Client: The site on Protein ApaG is mostly strand surface, with greasy side chains lying among charged and polar ones. How can an antibody cover the former while satisfying the latter?

The target is: MSNRERPVKPYDLTVSVTPRYVPEQSDPSQQQYVFAYTVRITNTGSHPAQVISRHWIITDGEERVQEVRGLGVVGQQPLLAPGETFEYTSGCPLPTPIGTMRGTYHCVGENGIPFEVPIAEFLLAMPRTLH

The starting Fv is: VH: EVQLVQSGAEVKKPGESLKISCKGSGYTFTSYYIGWVRQMPGKGLEWMGIIDPDDSVTRYSPSFQGQVTISADKSISTAYLQWSSLKASDTAMYYCARTWNLPVLGLYFDYWGQGTLVTVSS VL: QSVLTQPPSVSGAPGQRVTISCTGSSSYNLLFSLVHWYQQLPGTAPKLLIYGNNKRPSGVPDRFSGSKSGTSASLAITGLQSEDEADYYCQSHEHDDPIAVFGGGTKLTVL

Predicted structure:
């Protein structure tokens, strides 16, 4: 890296996640609580960037933890132009009515420079449990 | 009655091309994905890839990316598996199977074709 | 080498109960996953036997059952019959991944 200050980050993706409980695929009598989560990844940088891989950290209500690492998202490695959004929905079955997910996407810019994008922790909760 | 009917057995030589077919009936063909599964002689099941026949979007297992082409013709309710240049190691049984992608259940194959035996020998 | 590990074989006498396990690896465990099972009778195509850990499709006898505990899934066959002699495969996928991953298969022999 040169001695000059880095001006603007040309590569930046932001992540928005909307979780929901899926009662029609759940079975609480068998401790099976199914959640869906819709992820929106937006390129807020000034140059194209590609999502290469993902890392999820999933925790249930009994503090059991699963880590997931894999290439792509839903079978794709989307290349996003500035301002472009990629959206997908996936699912998470838990043995408890509450849990959390968090993680990281590993990305590269068009110039081959890698960067990471955090996925802020979000709650998976059965709605009636909150009242 | 849901059925997947595959084309007949093939005997080929290395370097030849091949296209095998899977015709669906008894359901709305474009409402489900078609997956392809390889089973080498005496071995287990290997997922090769899937296609959404409505828009022809495909997804391949990393082991098969660039090795085969999956395609569909929704006007005749048919999916295809295709090689441009067969190898002796392509000798196997090939199944098509119906699936769909639910957010949690993922892919699971509720109906299977009868299989197409492909033999590649010099 | 399969990501999902099954015993290569199991056996039982008619009328007995057998179980077949399916476990993931350290890098692909099944803790928060659903597992599906297939039966492949000799010389035939696979057939869906169990989906979503424990659900039976129409036409599958209730002596076939599935369960999941922690990182391990299990297929149980009670009242074992000679026609149950087959290969059995588990299958799952990982979060954000539509890729189907099969276990290595288990050969069931009825003695």
């Amino acid at each position: 890296m040169s001695n000059r200050e880095r001006p603007v980050k040309p590569y930046d993706l932001t992540v928005s996640v909307t979780p929901r409980y899926v009662p029609e695929q759940s079975d609480p009598s068998q401790q099976q609580y199914v959640f869906a989560y819709t992820v929106r990844i937006t390129n807020t940088g000034s140059h194209p960037a590609q999502v290469i891989s993902r890392h999820w950290i999933i925790t249930d209500g009994e503090e059991r933890v699963q880590e997931v690492r894999g290439l792509g998202v839903v079978g794709q490695q989307p290349l996003l132009a500035p301002g472009e959004t990629f959206e997908y929905t996936s699912g998470c079955p838990l043995p408890t009515p509450i849990g959390t997910m968090r993680g990281t996407y590993h990305c590269v810019g068009e110039n081959g420079i890698p960067f990471e994008v955090p996925i802020a922790e979000f709650l998976l909760a059965m709605p009636r449990t909150l009242h | 009655e849901v059925q997947l009917v595959q084309s007949g057995a093939e005997v080929k030589k290395p370097g030849e091309s091949l296209k095998i077919s899977c015709k669906g009936s008894g359901y709305t063909f474009t409402s489900y994905y078609i997956g392809w599964v390889r089973q080498m002689p005496g071995k287990g099941l290997e997922w090769m890839g899937i296609i959404d026949p409505d828009d022809s979007v495909t997804r391949y297992s990393p082991s098969f990316q660039g090795q085969v082409t999956i395609s569909a013709d929704k006007s005749i309710s048919t999916a295809y598996l295709q090689w441009s240049s067969l190898k002796a190691s392509d000798t196997a049984m090939y199944y098509c199977a119906r699936t769909w992608n639910l957010p949690v259940l993922g892919l699971y194959f509720d109906y299977w074709g009868q299989g197409t035996l492909v033999t590649v020998s010099s | 080498q399969s990501v999902l590990t099954q015993p290569p074989s199991v056996s039982g006498a008619p009328g007995q109960r057998v179980t077949i396990s399916c476990t993931g690896s350290s890098s692909y465990n099944l803790l928060f996953s659903l597992v599906h099972w297939y039966q492949q009778l000799p010389g035939t195509a696979p057939k869906l036997l169990i989906y979503g850990n424990n659900k039976r499709p129409s036409g599958v006898p209730d002596r076939f059952s599935g369960s999941k505990s922690g990182t391990s899934a299990s297929l149980a066959i009670t009242g074992l019959q000679s026609e149950d002699e087959a290969d059995y495969y588990c299958q799952s996928h990982e979060h954000d991944d539509p890729i189907a991953v099969f276990g290595g298969g288990t050969k069931l022999t009825v003695l």

Consultant: It must match both shape and polarity, since burying a polar group without a partner costs energy. All structures and outcomes here are computed predictions, not measurements. Numbering is sequential along each chain, and I call antibody residues heavy or light.

Client: Heavy Leu102 in CDR-H3 grazes target Gln25, and light Asn54 in CDR-L2 grazes target Gln30. Predict the consequence of heavy p.Leu102His with light p.Asn54Phe for target engagement.

Consultant: Probably much stronger engagement, and this mutant becomes the working design. Heavy His102 still only grazes Gln25, while light Phe54 lies against target Asp27 and Gln32. Light Asn53 also reaches Gln32. The ring plausibly covers this loop better, but neither substitution can be credited alone.

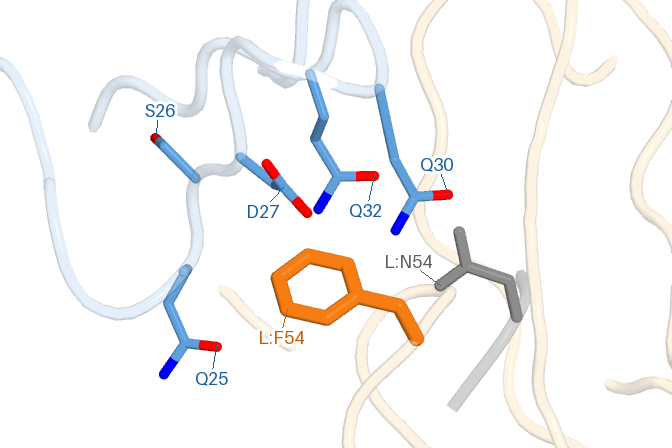
Light p.Asn54Phe, old side chain gray and new orange, with target Gln25, Asp27, Gln30 and Gln32 in blue. Each close-up shows one of several predicted models, with close polar atoms joined by dashes; the discussion ignores those that don't recur across predictions.

Client: Light Leu34 in CDR-L1 rests on target Pro93. If light p.Leu34Phe goes in, what happens to binding?

Consultant: Predicted binding increases, and the substitution is kept. Light Phe34 retains Pro93 and adds target Val34, so the broader side chain seems to span this hydrophobic patch better.

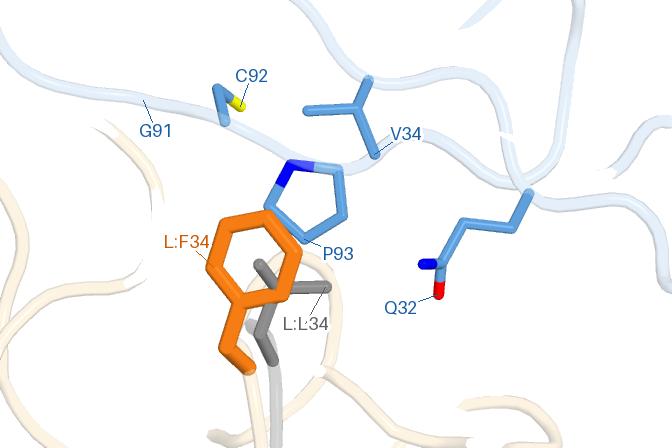
Light p.Leu34Phe with target Val34, Gly91, Cys92 and Pro93.

Client: Light Phe32 in CDR-L1 nestles among target Ile58, Asp60, Arg64, Val65, Gln66, Leu94 and Pro95. Does light p.Phe32Trp help or hurt?

Consultant: It is predicted to hurt badly, so phenylalanine stays. Tryptophan adds a hydrogen bond to target Gln66 but loses Arg64 and Val65, and light Leu31 loses Gln66. The larger ring probably cannot settle into the same space.

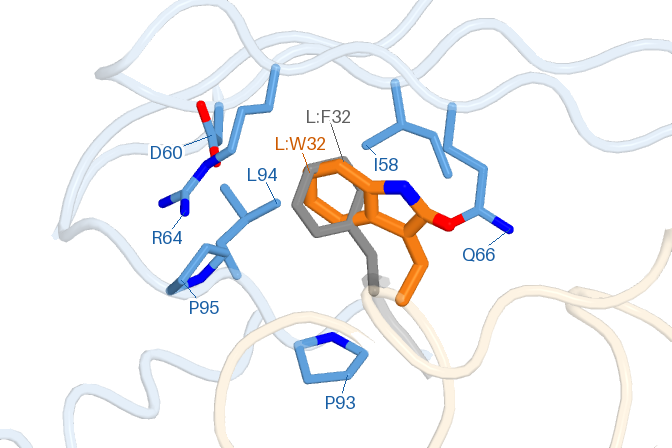
Light p.Phe32Trp with target Ile58, Asp60, Arg64, Gln66, Leu94 and Pro95.

Client: Light Asp96 in CDR-L3 hydrogen-bonds to target Tyr37, Trp56, Tyr88 and Ser90, forms a salt bridge with Arg54, and pairs backbones with Val74. How would you describe the impact of light p.Asp96Phe on binding?

Consultant: Strongly negative, the predictions say, and aspartate remains. Phenylalanine lies against target Arg69 and Gly70 instead, with a backbone hydrogen bond to Arg54. The original network is gone, presumably because a bulky, nonpolar ring cannot stand in for a carboxylate surrounded by donors.

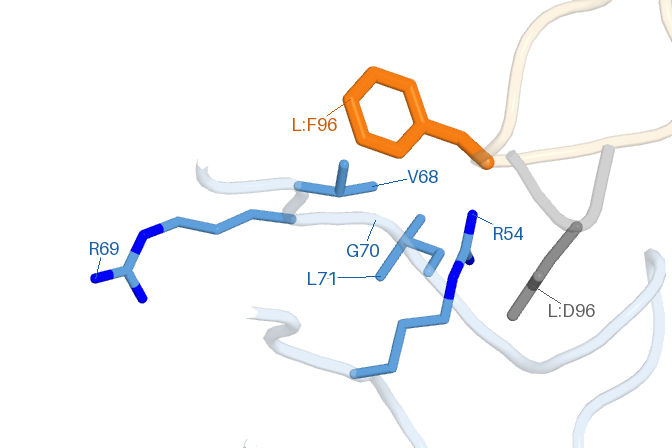
Light p.Asp96Phe, the old binder overlaid on the new pose, with target Arg54, Val68, Arg69 and Gly70.

Client: Light Phe34 covers target Val34 and Pro93. What consequence do you predict for light p.Phe34Val?

Consultant: Probably much weaker engagement, so the working design stands. Valine reaches only Pro93, and light Asp96 loses its salt bridge. Phenylalanine outdoes both leucine and valine here, suggesting that reach and breadth matter beyond hydrophobicity alone.

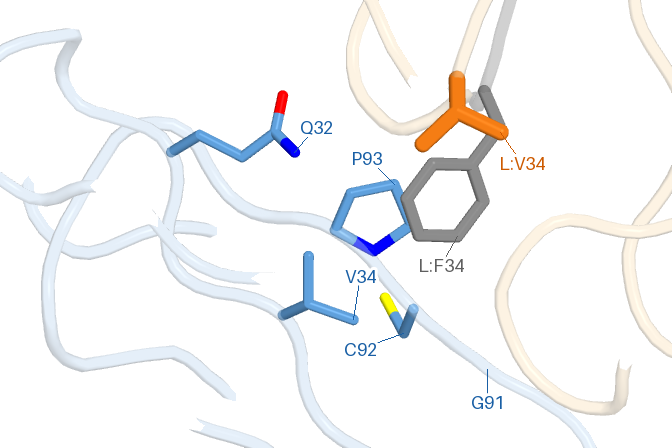
Light p.Phe34Val with target Val34, Gly91, Cys92 and Pro93.

Client: Heavy Pro103 in CDR-H3 touches target Thr89 and shares a backbone hydrogen bond with Gly91. What happens to binding with heavy p.Pro103Thr?

Consultant: Modelled binding stays about level, and proline is retained. Threonine keeps the Thr89 contact without the Gly91 bond, while light Glu94 gains a salt bridge to target Arg54. Gains and losses may roughly cancel.

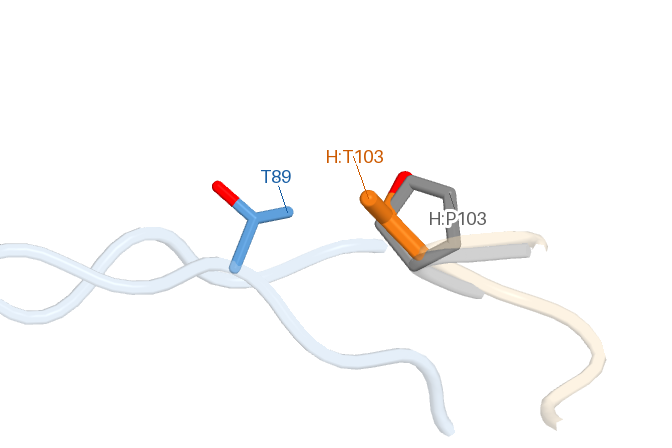
Heavy p.Pro103Thr with target Thr89.

Client: Light Lys55 in CDR-L2 hydrogen-bonds to the backbone of target Glu24, and light Glu94 in CDR-L3 leans on target Val68. Do light p.Lys55Asn and light p.Glu94Asp together help or hurt?

Consultant: Neither, by prediction, and the pair is dropped. Light Asn55 bonds to target Gln25 instead, and light Asp94 still meets Val68. Light Phe34 gains contacts while light Asp96 loses its salt bridge, which may amount to an even trade.

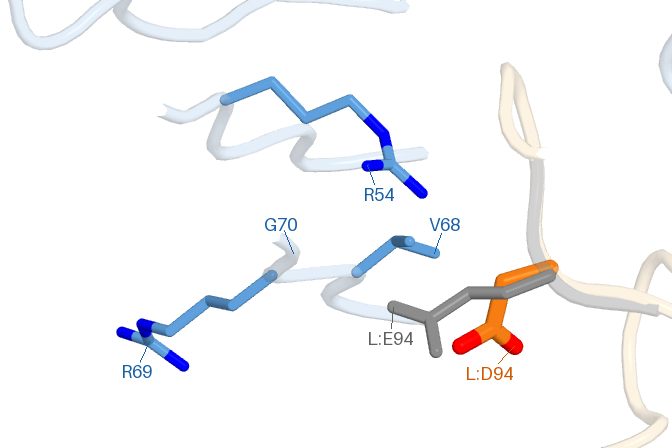
Light p.Glu94Asp with target Arg54, Val68, Arg69 and Gly70.

Client: Heavy Arg59 in CDR-H2 lies against target Gly75, and light Glu94 against target Val68. How would you describe the impact of heavy p.Arg59Asn with light p.Glu94Ile?

Consultant: Most likely negligible in the modelled complex, so neither is adopted. Heavy Asn59 only skims Gly75, and light Ile94 skims target Arg54 and Val68. The original contacts probably contribute little, though a paired change can hide opposing effects.

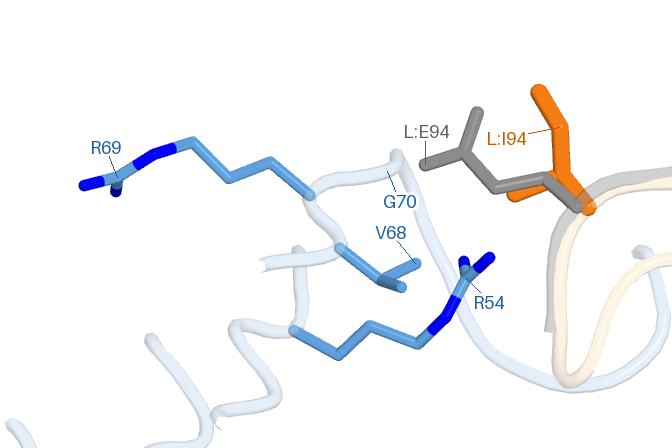
Light p.Glu94Ile with target Arg54, Val68, Arg69 and Gly70.

Client: Heavy His102 is just within reach of target Gln25. Predict the consequence of heavy p.His102Met.

Consultant: Probably no real change in engagement, and histidine stays. Methionine makes fuller contact with Gln25, but heavy Val104 loses target Ala36. This position appears peripheral and tolerant.

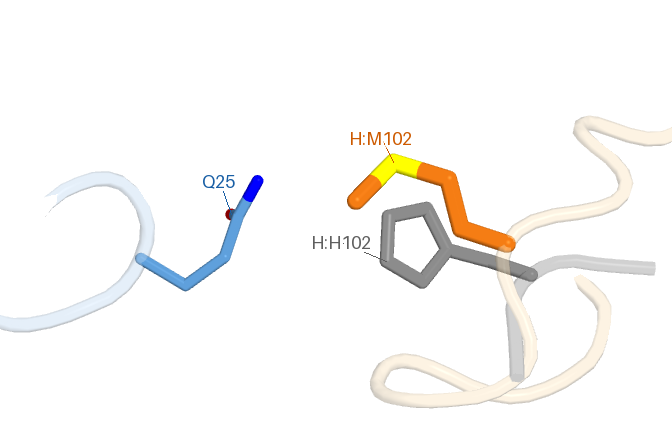
Heavy p.His102Met with target Gln25.

Client: Light Asp96 holds its polar network with target Tyr37, Arg54, Trp56, Tyr88 and Ser90. Suppose light p.Asp96Trp is introduced: what happens to binding?

Consultant: Expected binding decreases sharply, and the mutant is set aside. Tryptophan meets target Ile58 and Val68 and hydrogen-bonds to the Gly91 backbone, but abandons the network. As with phenylalanine, new packing apparently cannot repay that loss.

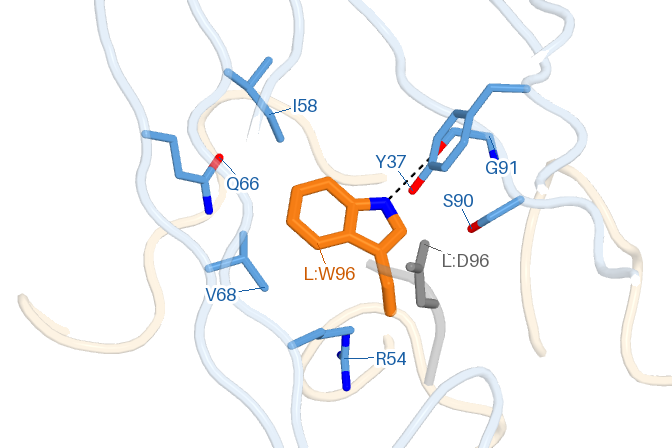
Light p.Asp96Trp with target Tyr37, Arg54, Ile58, Val68, Ser90 and Gly91.

Client: Heavy Arg59 touches target Gly75, while light Phe32 fills the space by target Ile58, Leu94 and Pro95. Does heavy p.Arg59His with light p.Phe32Ser help or hurt?

Consultant: It hurts predicted binding greatly, so neither is kept. Heavy His59 still touches Gly75. Light Ser32 hydrogen-bonds to target Gln66 but gives up all the ring's packing. That is the likelier cause, although this mutant does not isolate it.

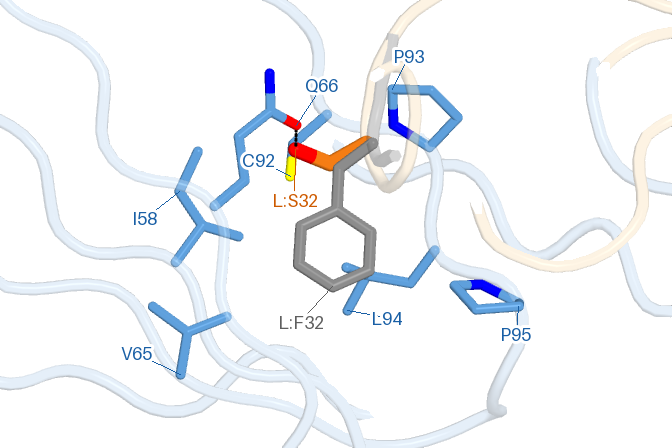
Light p.Phe32Ser with target Ile58, Val65, Gln66, Leu94 and Pro95.

Client: Light Asn29 in CDR-L1 hydrogen-bonds through its backbone to target Gln66. What impact would light p.Asn29Ser have?

Consultant: A negligible one is expected, and asparagine remains. Serine preserves the bond and also rests against Gln66. A backbone interaction can plausibly survive a swap between small polar side chains.

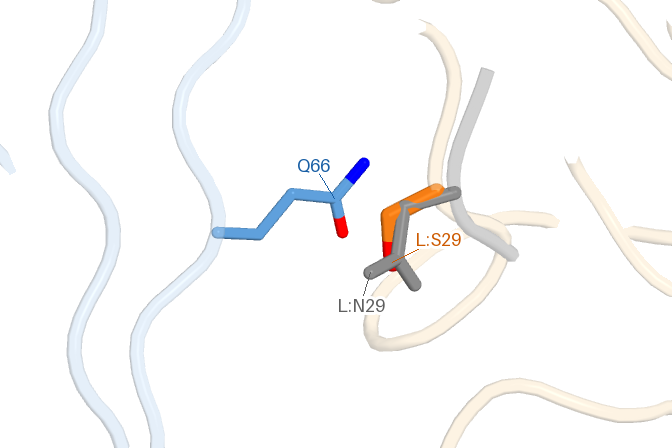
Light p.Asn29Ser with target Gln66.

Client: Light Glu94 sits against target Val68. What do you predict for engagement with light p.Glu94Asn?

Consultant: Probably slightly stronger engagement, and the substitution joins the working design. Asparagine touches the same Val68, so the contacts do not explain this small gain.

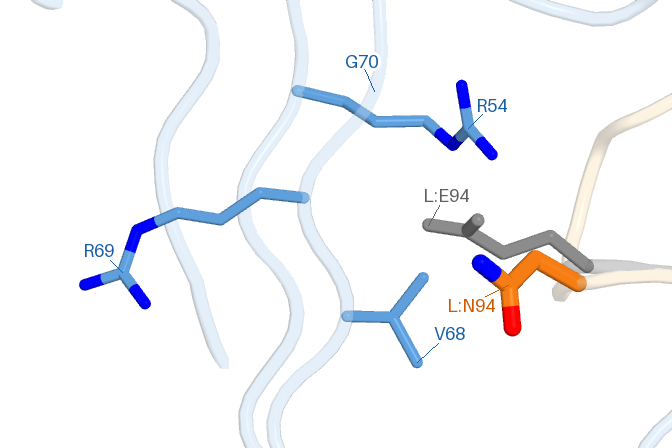
Light p.Glu94Asn with target Arg54, Val68, Arg69 and Gly70.

Client: Light His95 in CDR-L3 contacts target Ile58, Val68 and Cys92, and its backbone hydrogen-bonds to Arg54. With light p.His95Phe, what happens to binding?

Consultant: Computed binding decreases steeply, so histidine stays. Phenylalanine keeps the packing and adds target Tyr37, Trp56 and Met101, yet the Arg54 bond disappears, as does the bond from light Asp96 to Tyr37. The ring may intrude on the neighboring polar network, costing more than the extra contacts return.

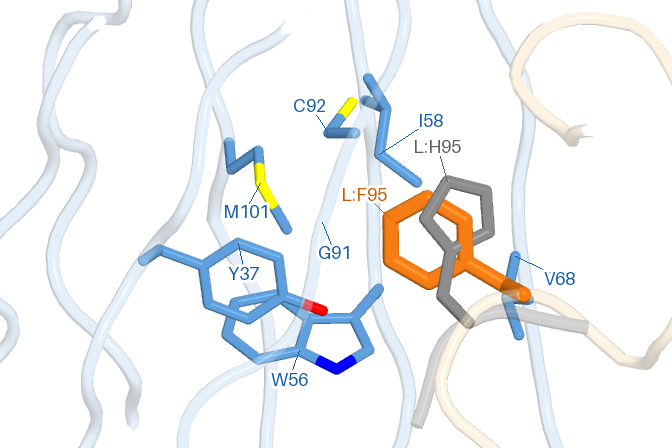
Light p.His95Phe with target Tyr37, Trp56, Ile58, Val68, Cys92 and Met101.

Client: Which design comes out best overall?

Consultant: The one carrying heavy p.Leu102His with light p.Leu34Phe, p.Asn54Phe and p.Glu94Asn. It is predicted to bind far better than the start, and its interface is modelled with confidence.

Its sequence is: VH: EVQLVQSGAEVKKPGESLKISCKGSGYTFTSYYIGWVRQMPGKGLEWMGIIDPDDSVTRYSPSFQGQVTISADKSISTAYLQWSSLKASDTAMYYCARTWNHPVLGLYFDYWGQGTLVTVSS VL: QSVLTQPPSVSGAPGQRVTISCTGSSSYNLLFSFVHWYQQLPGTAPKLLIYGNFKRPSGVPDRFSGSKSGTSASLAITGLQSEDEADYYCQSHNHDDPIAVFGGGTKLTVL

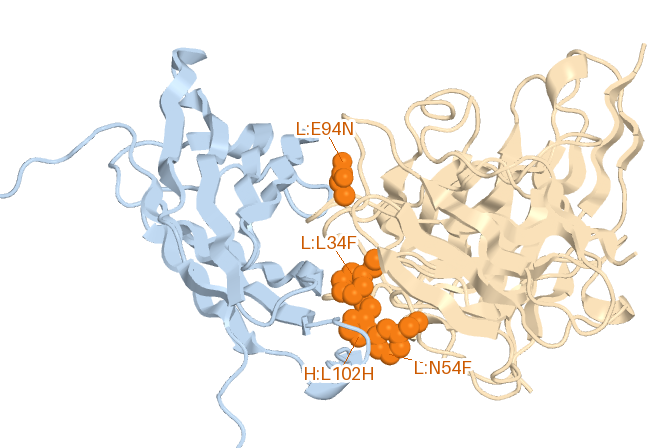
The whole final complex, target pale blue and binder pale orange, with side chains that differ from the start as orange spheres.

Client: So what does this target want from a binder?

Consultant: The predictions favor an interface carried mainly by the light chain. Light Asp96 supplies a small carboxylate to target Tyr37, Arg54, Trp56, Tyr88 and Ser90, with light His95 as a compatible neighbor. Light Phe32 fits among target Ile58, Leu94 and Pro95, and light Phe34 spans target Val34 and Pro93. Light Phe54 over target Asp27 and Gln32 also looks useful, though its benefit is seen only together with heavy His102.

Light position 94 slightly prefers asparagine to glutamate, while light 29 and heavy 102 and 103 allow some variation. The predictions argue against large aromatics at light 96, phenylalanine at light 95, valine at light 34, and tryptophan or, probably, serine at light 32. They favor rings sized to the hydrophobic patches and placed so that the polar network stays intact.